Q: The target is a DUF551 domain-containing protein: MINRTKLEHILEYARQQRRFGQLCKILPGDMVEIVEIAMRKAGNYPVTPDGWISCSERMPDSKTAVLVAREFDRKGDWRMKWATYIPGHPDANDGWLIPGASWKPSHWMPLPEPPQEVNRG

The starting minibinder is: MSRREDLTPADAREFDREYAARVRAMRALPGMSPRNYADAYESAAPFLRFMILLRREERRRAS

Backbone model:
Amino acid sequence: MINRTKLEHILEYARQQRRFGQLCKILPGDMVEIVEIAMRKAGNYPVTPDGWISCSERMPDSKTAVLVAREFDRKGDWRMKWATYIPGHPDANDGWLIPGASWKPSHWMPLPEPPQEVNRG
Amino acid sequence: MSRREDLTPADAREFDREYAARVRAMRALPGMSPRNYADAYESAAPFLRFMILLRREERRRAS
Repeated sequence: MINRTKLEHILEYARQQRRFGQLCKILPGDMVEIVEIAMRKAGNYPVTPDGWISCSERMPDSKTAVLVAREFDRKGDWRMKWATYIPGHPDANDGWLIPGASWKPSHWMPLPEPPQEVNRG
Repeated sequence: MSRREDLTPADAREFDREYAARVRAMRALPGMSPRNYADAYESAAPFLRFMILLRREERRRAS
């Protein structure tokens, strides 16, 4: 069983190895626990610390490209799609335009546009 | 899955730039399960085509 103190030690070790460009040696049992913890966090979709915003709290600016999400049938069964919110648009479903889907999002996240390089000159 | 051949050459170049950028942004997202990543990844192409066509239609209506 892996506790917080051991996780903190593994993290510092991994950061050190990363600074030196080295692979990490981690016991297989510790690696399994770490991955299982990470998979639980991913399946337990966070709504606040990771930048997800509840549609019940606020909506995105109109015509902004956002990633949307909704939990279906079972706990952890999240679906995600790119979407834009345009209330009043004739093709919108409850204000949402989600190509390929008709479900109503419960959460959204703004994703930044990529930085523009020195292209297009 | 992608209908990029429906776009003009200029729109296809815009599509390719924006698609690569969104894939990069999704790779940086924390906490994304393999299933959720696949859903978002698969929706990126049809969504970008839709947004490009929407922007063109808005420009026509605004003028």

A: All structures and binding effects here are computed predictions, not measurements.

Q: True or false: S43E+F47E would cost the binder some binding.

A: True, a large loss is predicted. Binder Ser43 originally hydrogen-bonds to the target's Trp82 backbone, while binder Phe47 rests against target Ala65, Trp82, Ala83, Thr84 and Pro99. The variant has no reliable placement. Burying charge there may be costly, but neither swap is isolated.

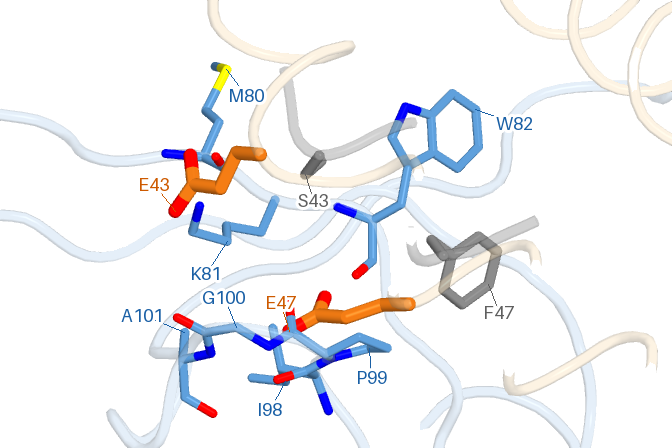
S43E+F47E overlaid on the earlier pose near target Lys81, Trp82 and Pro99, with old side chains gray, new ones orange and target residues blue. These views use one predicted model apiece and draw its polar contacts as dashes; the text counts only contacts that most of the models share.

Q: Is the R17L+A40N variant going to bind worse?

A: No, about equally in the model, so the start remains the working design. Binder Asn40 adds hydrogen bonds to target Met80 and Trp82, but the pose shifts and other contacts go, perhaps cancelling the benefit. Binder position 17 makes no lasting contact either way.

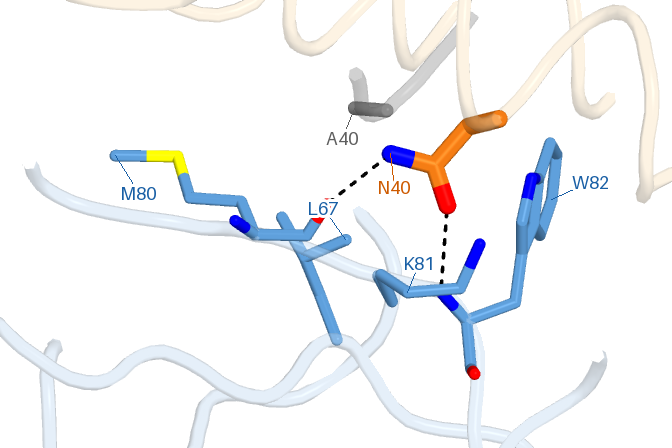
A40N beside target Leu67, Met80, Lys81 and Trp82.

Q: Is it correct to say that A40L outperforms the working design?

A: Correct; predicted binding improves, and the swap is kept. Binder Leu40 retains alanine's backbone hydrogen bond to target Trp82 and adds packing against target Leu67, Met80, Lys81 and Trp82. It probably fills a largely nonpolar space that alanine leaves open.

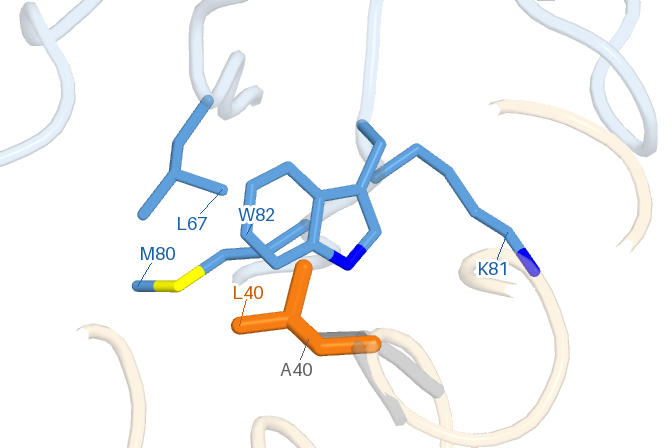
A40L beside target Leu67, Met80, Lys81 and Trp82.

Q: Where does R17D+R24I stand relative to the working design?

A: Behind it in predicted binding. Binder Ile24 gains contact with target Pro115, but binder Ser43 loses its hydrogen bond. Neither arginine had a steady partner, so the cause is unclear.

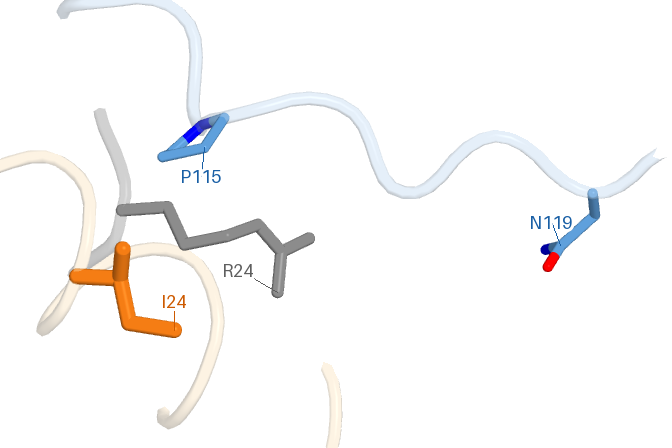
R24I with target Pro115 and Asn119.

Q: Might N36Q+M51E be expected to bind more poorly?

A: Yes, far poorer binding is expected, with no dependable pose. Before the swaps, binder Asn36 hydrogen-bonds to the target's Trp78 backbone and binder Met51 lies against target Thr84. Glutamate may suit that packing role badly, though the pair leaves this unsettled.

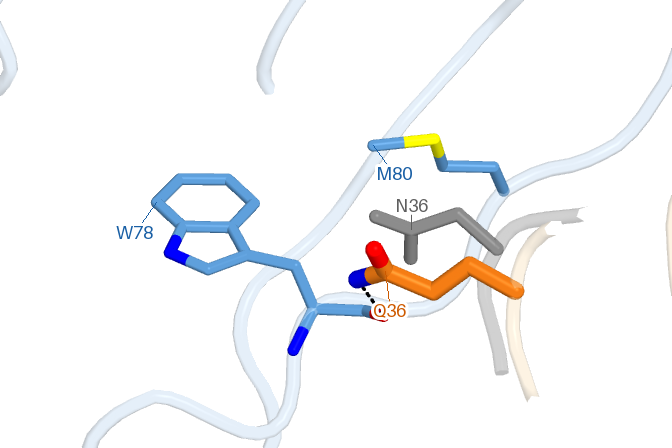
N36Q near target Trp78 and Met80.

Q: Should S43Q go into affinity maturation?

A: Optional; predicted binding is similar, and serine stays. Binder Gln43 keeps the hydrogen bond to target Trp82 and adds another to target Pro99, plus some packing. However, the pose moves and binder Phe47 leaves target Thr84, possibly an even trade.

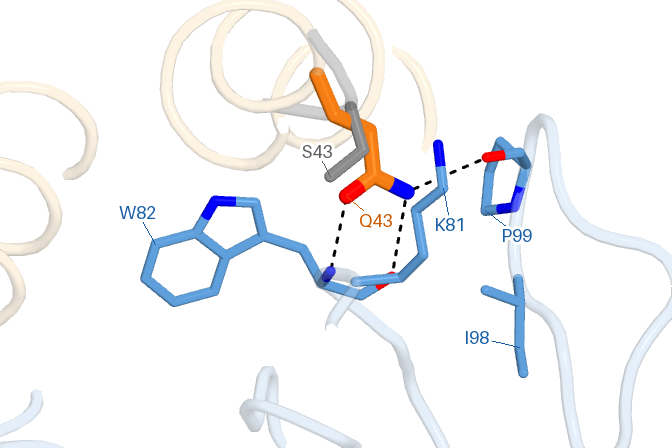
S43Q among target Lys81, Trp82, Ile98 and Pro99.

Q: True or false: M32V would cost some binding.

A: True, the model shows a loss. Met32, in a binder loop, leans on target Met80, which valine only grazes. The shorter, branched side chain seems to lack the reach.

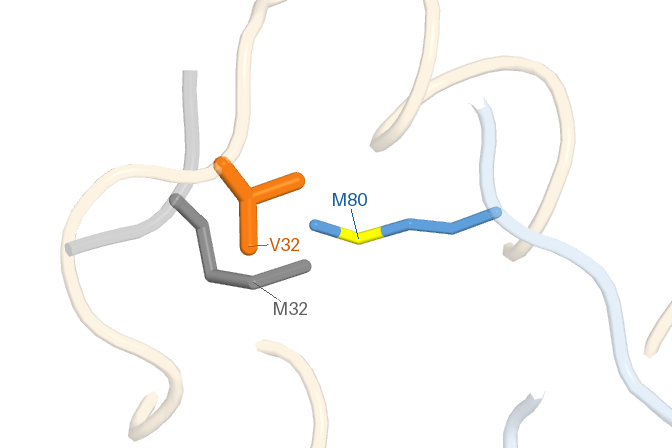
M32V beside target Met80.

Q: Is R22V+L40Y going to bind worse?

A: Yes, far worse by prediction, and no convincing complex forms. In the working design, binder Arg22 and Leu40 both press on target Trp82. Valine may be too short or tyrosine too bulky; their effects cannot be separated.

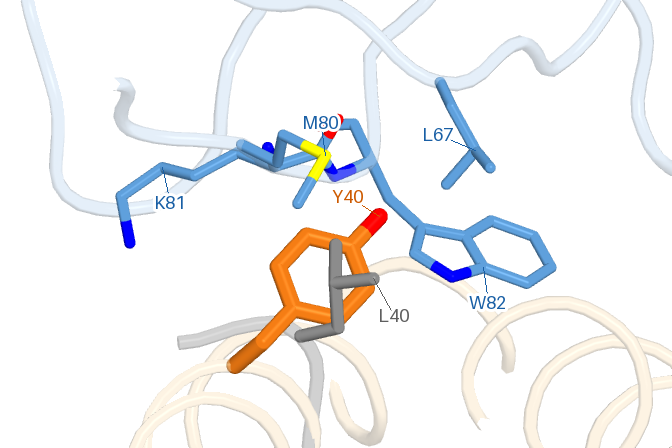
L40Y with target Leu67, Met80, Lys81 and Trp82.

Q: Is it correct that L40F+F47V outperforms the working design?

A: Incorrect; it is predicted to underperform badly. Of leucine's partners, binder Phe40 keeps only target Trp82, and the backbone hydrogen bond goes. Binder Val47 gives up target Ala65 and Thr84. Poorer fit at either site could be responsible.

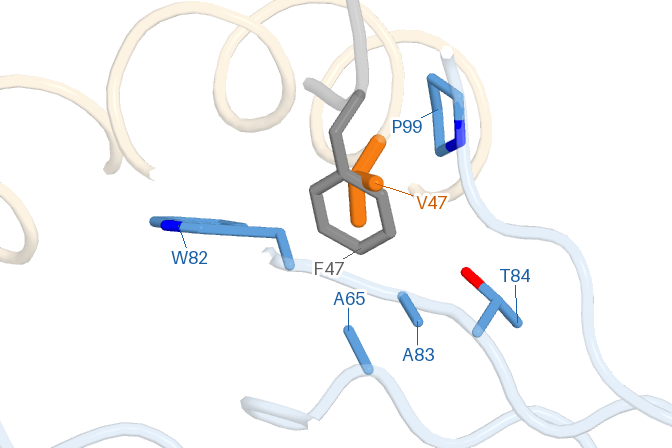
F47V near target Ala65, Trp82, Thr84 and Pro99.

Q: Where does F47Q stand against the working design?

A: Ahead in predicted binding, so it joins A40L. Binder Gln47 still nestles against target Trp82, Ala83 and Pro99, and now hydrogen-bonds to the target's Ala83 backbone and Thr84. A neutral amide apparently satisfies polar groups that a phenyl ring merely covers.

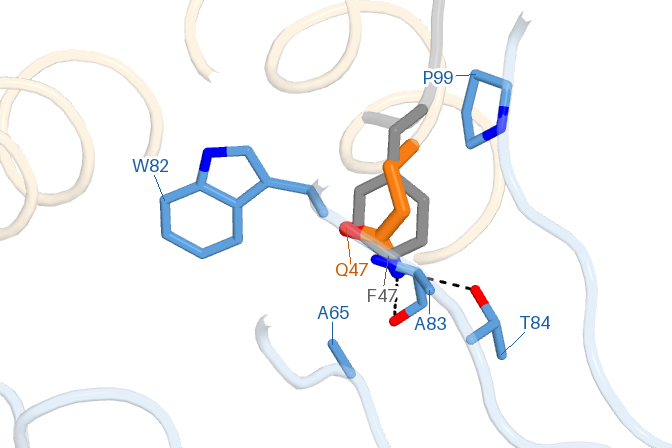
F47Q near target Trp82, Ala83, Thr84 and Pro99.

Q: Might M51H be expected to bind more poorly?

A: Yes, poorer binding is expected. Binder Met51 spans target Ala65 and Thr84, whereas histidine reaches only the alanine. Binder Glu58 also loses its packing against target Lys63. A flexible nonpolar chain may follow this surface better than a polar ring.

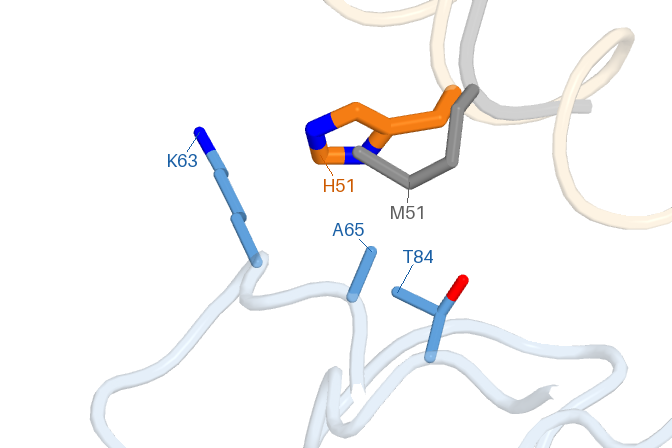
M51H with target Lys63, Ala65 and Thr84.

Q: Should D39H go into affinity maturation?

A: No; it undermines predicted binding. Binder Asp39 sits against target Lys81, while histidine only brushes that strand, and binder Asn36 loses its hydrogen bond. Negative charge near the lysine may help, although no salt bridge is modelled.

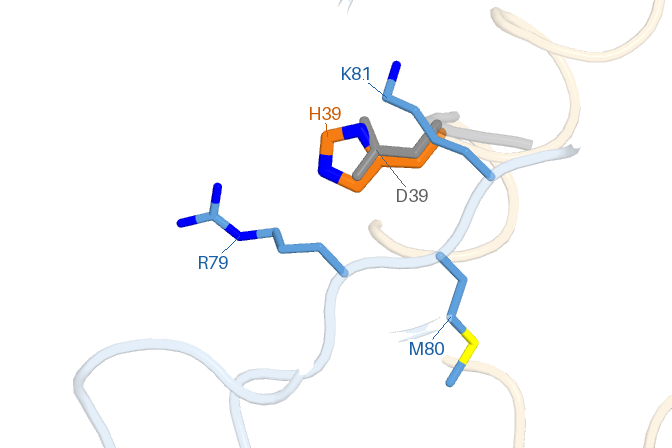
D39H beside target Arg79, Met80 and Lys81.

Q: True or false: G31Y+L54W would cost some binding.

A: True, and the computed loss is large. Binder Trp54 meets target Lys63 and Ile86 as leucine does, and binder position 31 still has no steady partner. Elsewhere, binder Met32 leaves target Met80 and binder Asn36 loses its hydrogen bond. Either replacing the loop glycine or enlarging the helix residue could disturb the fit.

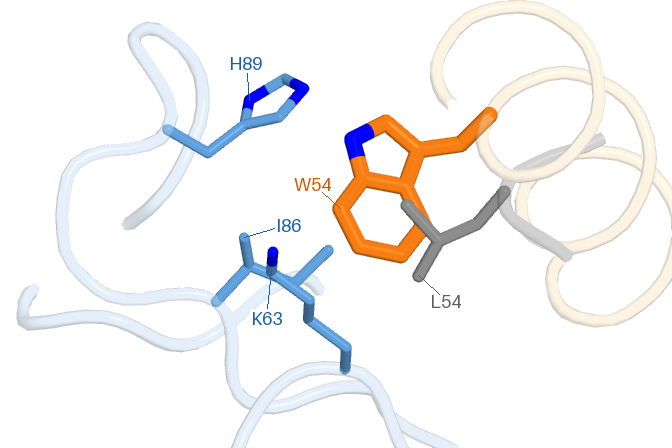
L54W near target Lys63, Ile86 and His89.

Q: Is R22E going to bind worse?

A: Yes, far worse in the model. Binder Glu22 still touches target Trp82, but binder Gln47 loses its hydrogen bond to target Ala83. Aromatic faces generally favor cations over anions, which may matter, though the contacts alone hardly explain so large a drop.

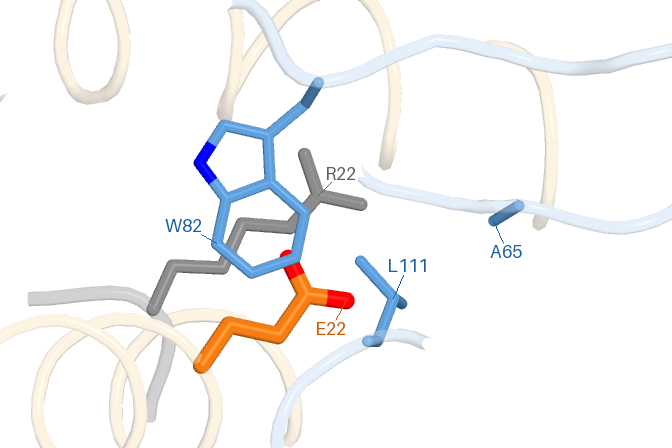
R22E with target Ala65, Trp82 and Leu111.

Q: Is it correct that P30V outperforms the working design?

A: Incorrect; it is predicted to underperform. Binder Pro30 has no regular partner, and valine scarcely reaches target Val47. The contacts offer no explanation, but proline may help hold the loop's shape.

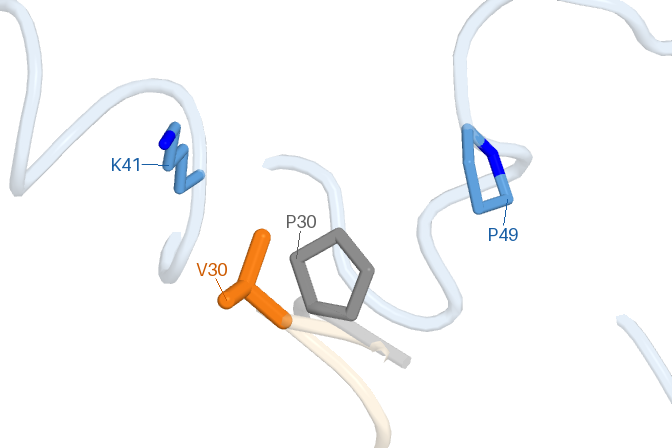
P30V with target Lys41 and Pro49.

Q: Where does N36Q alone stand?

A: Level with the working design in predicted binding, and it is not kept. Binder Gln36 preserves the hydrogen bond to target Trp78 and the contact with target Met80. This points to M51E as the problem in the earlier pair, although the background has since changed.

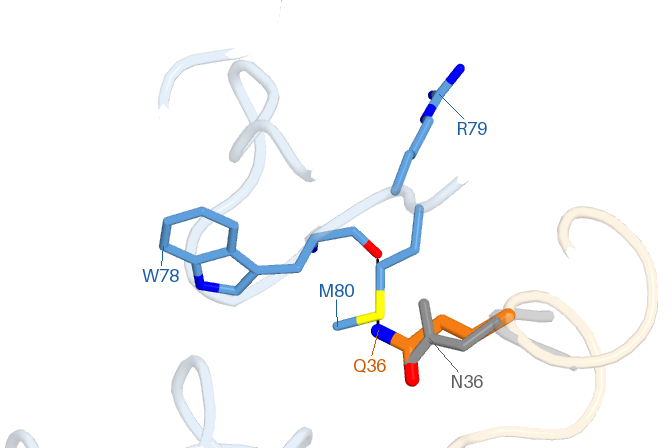
N36Q beside target Trp78, Arg79 and Met80.

Q: Might Q47N+R49V be expected to bind more poorly?

A: No; better binding is expected, and both swaps are kept. Binder Asn47 retains glutamine's packing and its hydrogen bond to target Thr84, but not the one to target Ala83. Binder position 49 has no stable contact before or after. The contacts do not explain the gain, and neither swap can take sole credit.

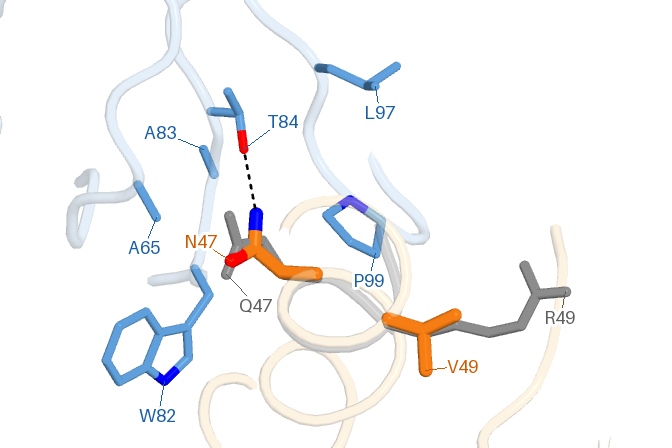
Q47N+R49V with target Trp82, Ala83, Thr84 and Pro99.

Q: Should M32D+R55Y go into affinity maturation?

A: No; modelled binding weakens. Binder Tyr55 gains a hydrogen bond to the target's Lys63 backbone, but binder Asp32 abandons target Met80, and binder Arg35 loses its salt bridge to target Asp77. Lost methionine packing would fit the M32V result, though either swap may contribute.

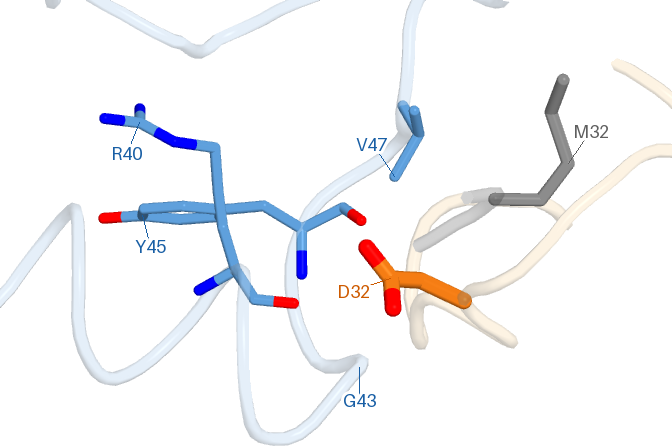
M32D, with the old binder overlaid on the new pose, near target Arg40, Tyr45 and Val47.

Q: True or false: M1K would cost some binding.

A: False; predicted binding is retained, and methionine stays. Neither residue steadily engages the target from the binder's tip. The salt bridge between binder Arg35 and target Asp77 disappears, suggesting it is dispensable.

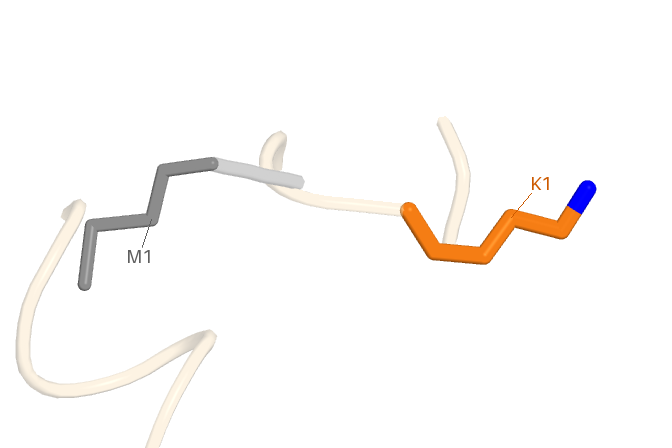
M1K, with the old binder overlaid on the new pose and no target residue close enough to draw.

Q: Which design is best overall?

A: The one carrying A40L+F47N+R49V, predicted to bind far better than the start, with a confidently modelled interface: MSRREDLTPADAREFDREYAARVRAMRALPGMSPRNYADLYESAAPNLVFMILLRREERRRAS

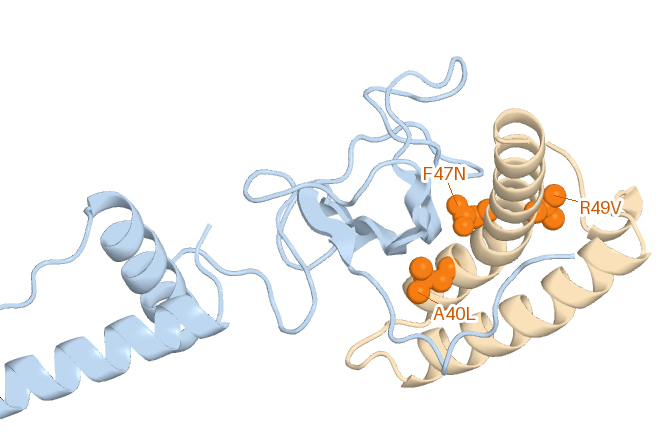
The final complex, with the target pale blue, the binder pale orange and side chains that differ from the start as orange spheres.

Q: What does this target want from a binder?

A: The predictions favor a helix lying along the target strand from Trp78 to Thr84, with target Trp82 surrounded by binder Arg22, Met26, Leu40, Ser43, Ala44 and Asn47. On the binder, they prefer leucine at 40, a neutral amide at 47 that can hydrogen-bond to target Thr84, and long, flexible methionines at 32 and 51. Positions 36 and 43 supply hydrogen bonds to the target backbone, and both tolerate glutamine. Binder Phe50, Leu54 and Glu58 extend the interface to target Leu97, Ile86 and Lys63.

They disfavor reversing the charge of binder Arg22, shortening Met32, replacing Pro30 with valine, and placing histidine at 39 or 51. Aromatics at 40 and glutamate at 47 or 51 also look risky, though that evidence comes only from paired swaps.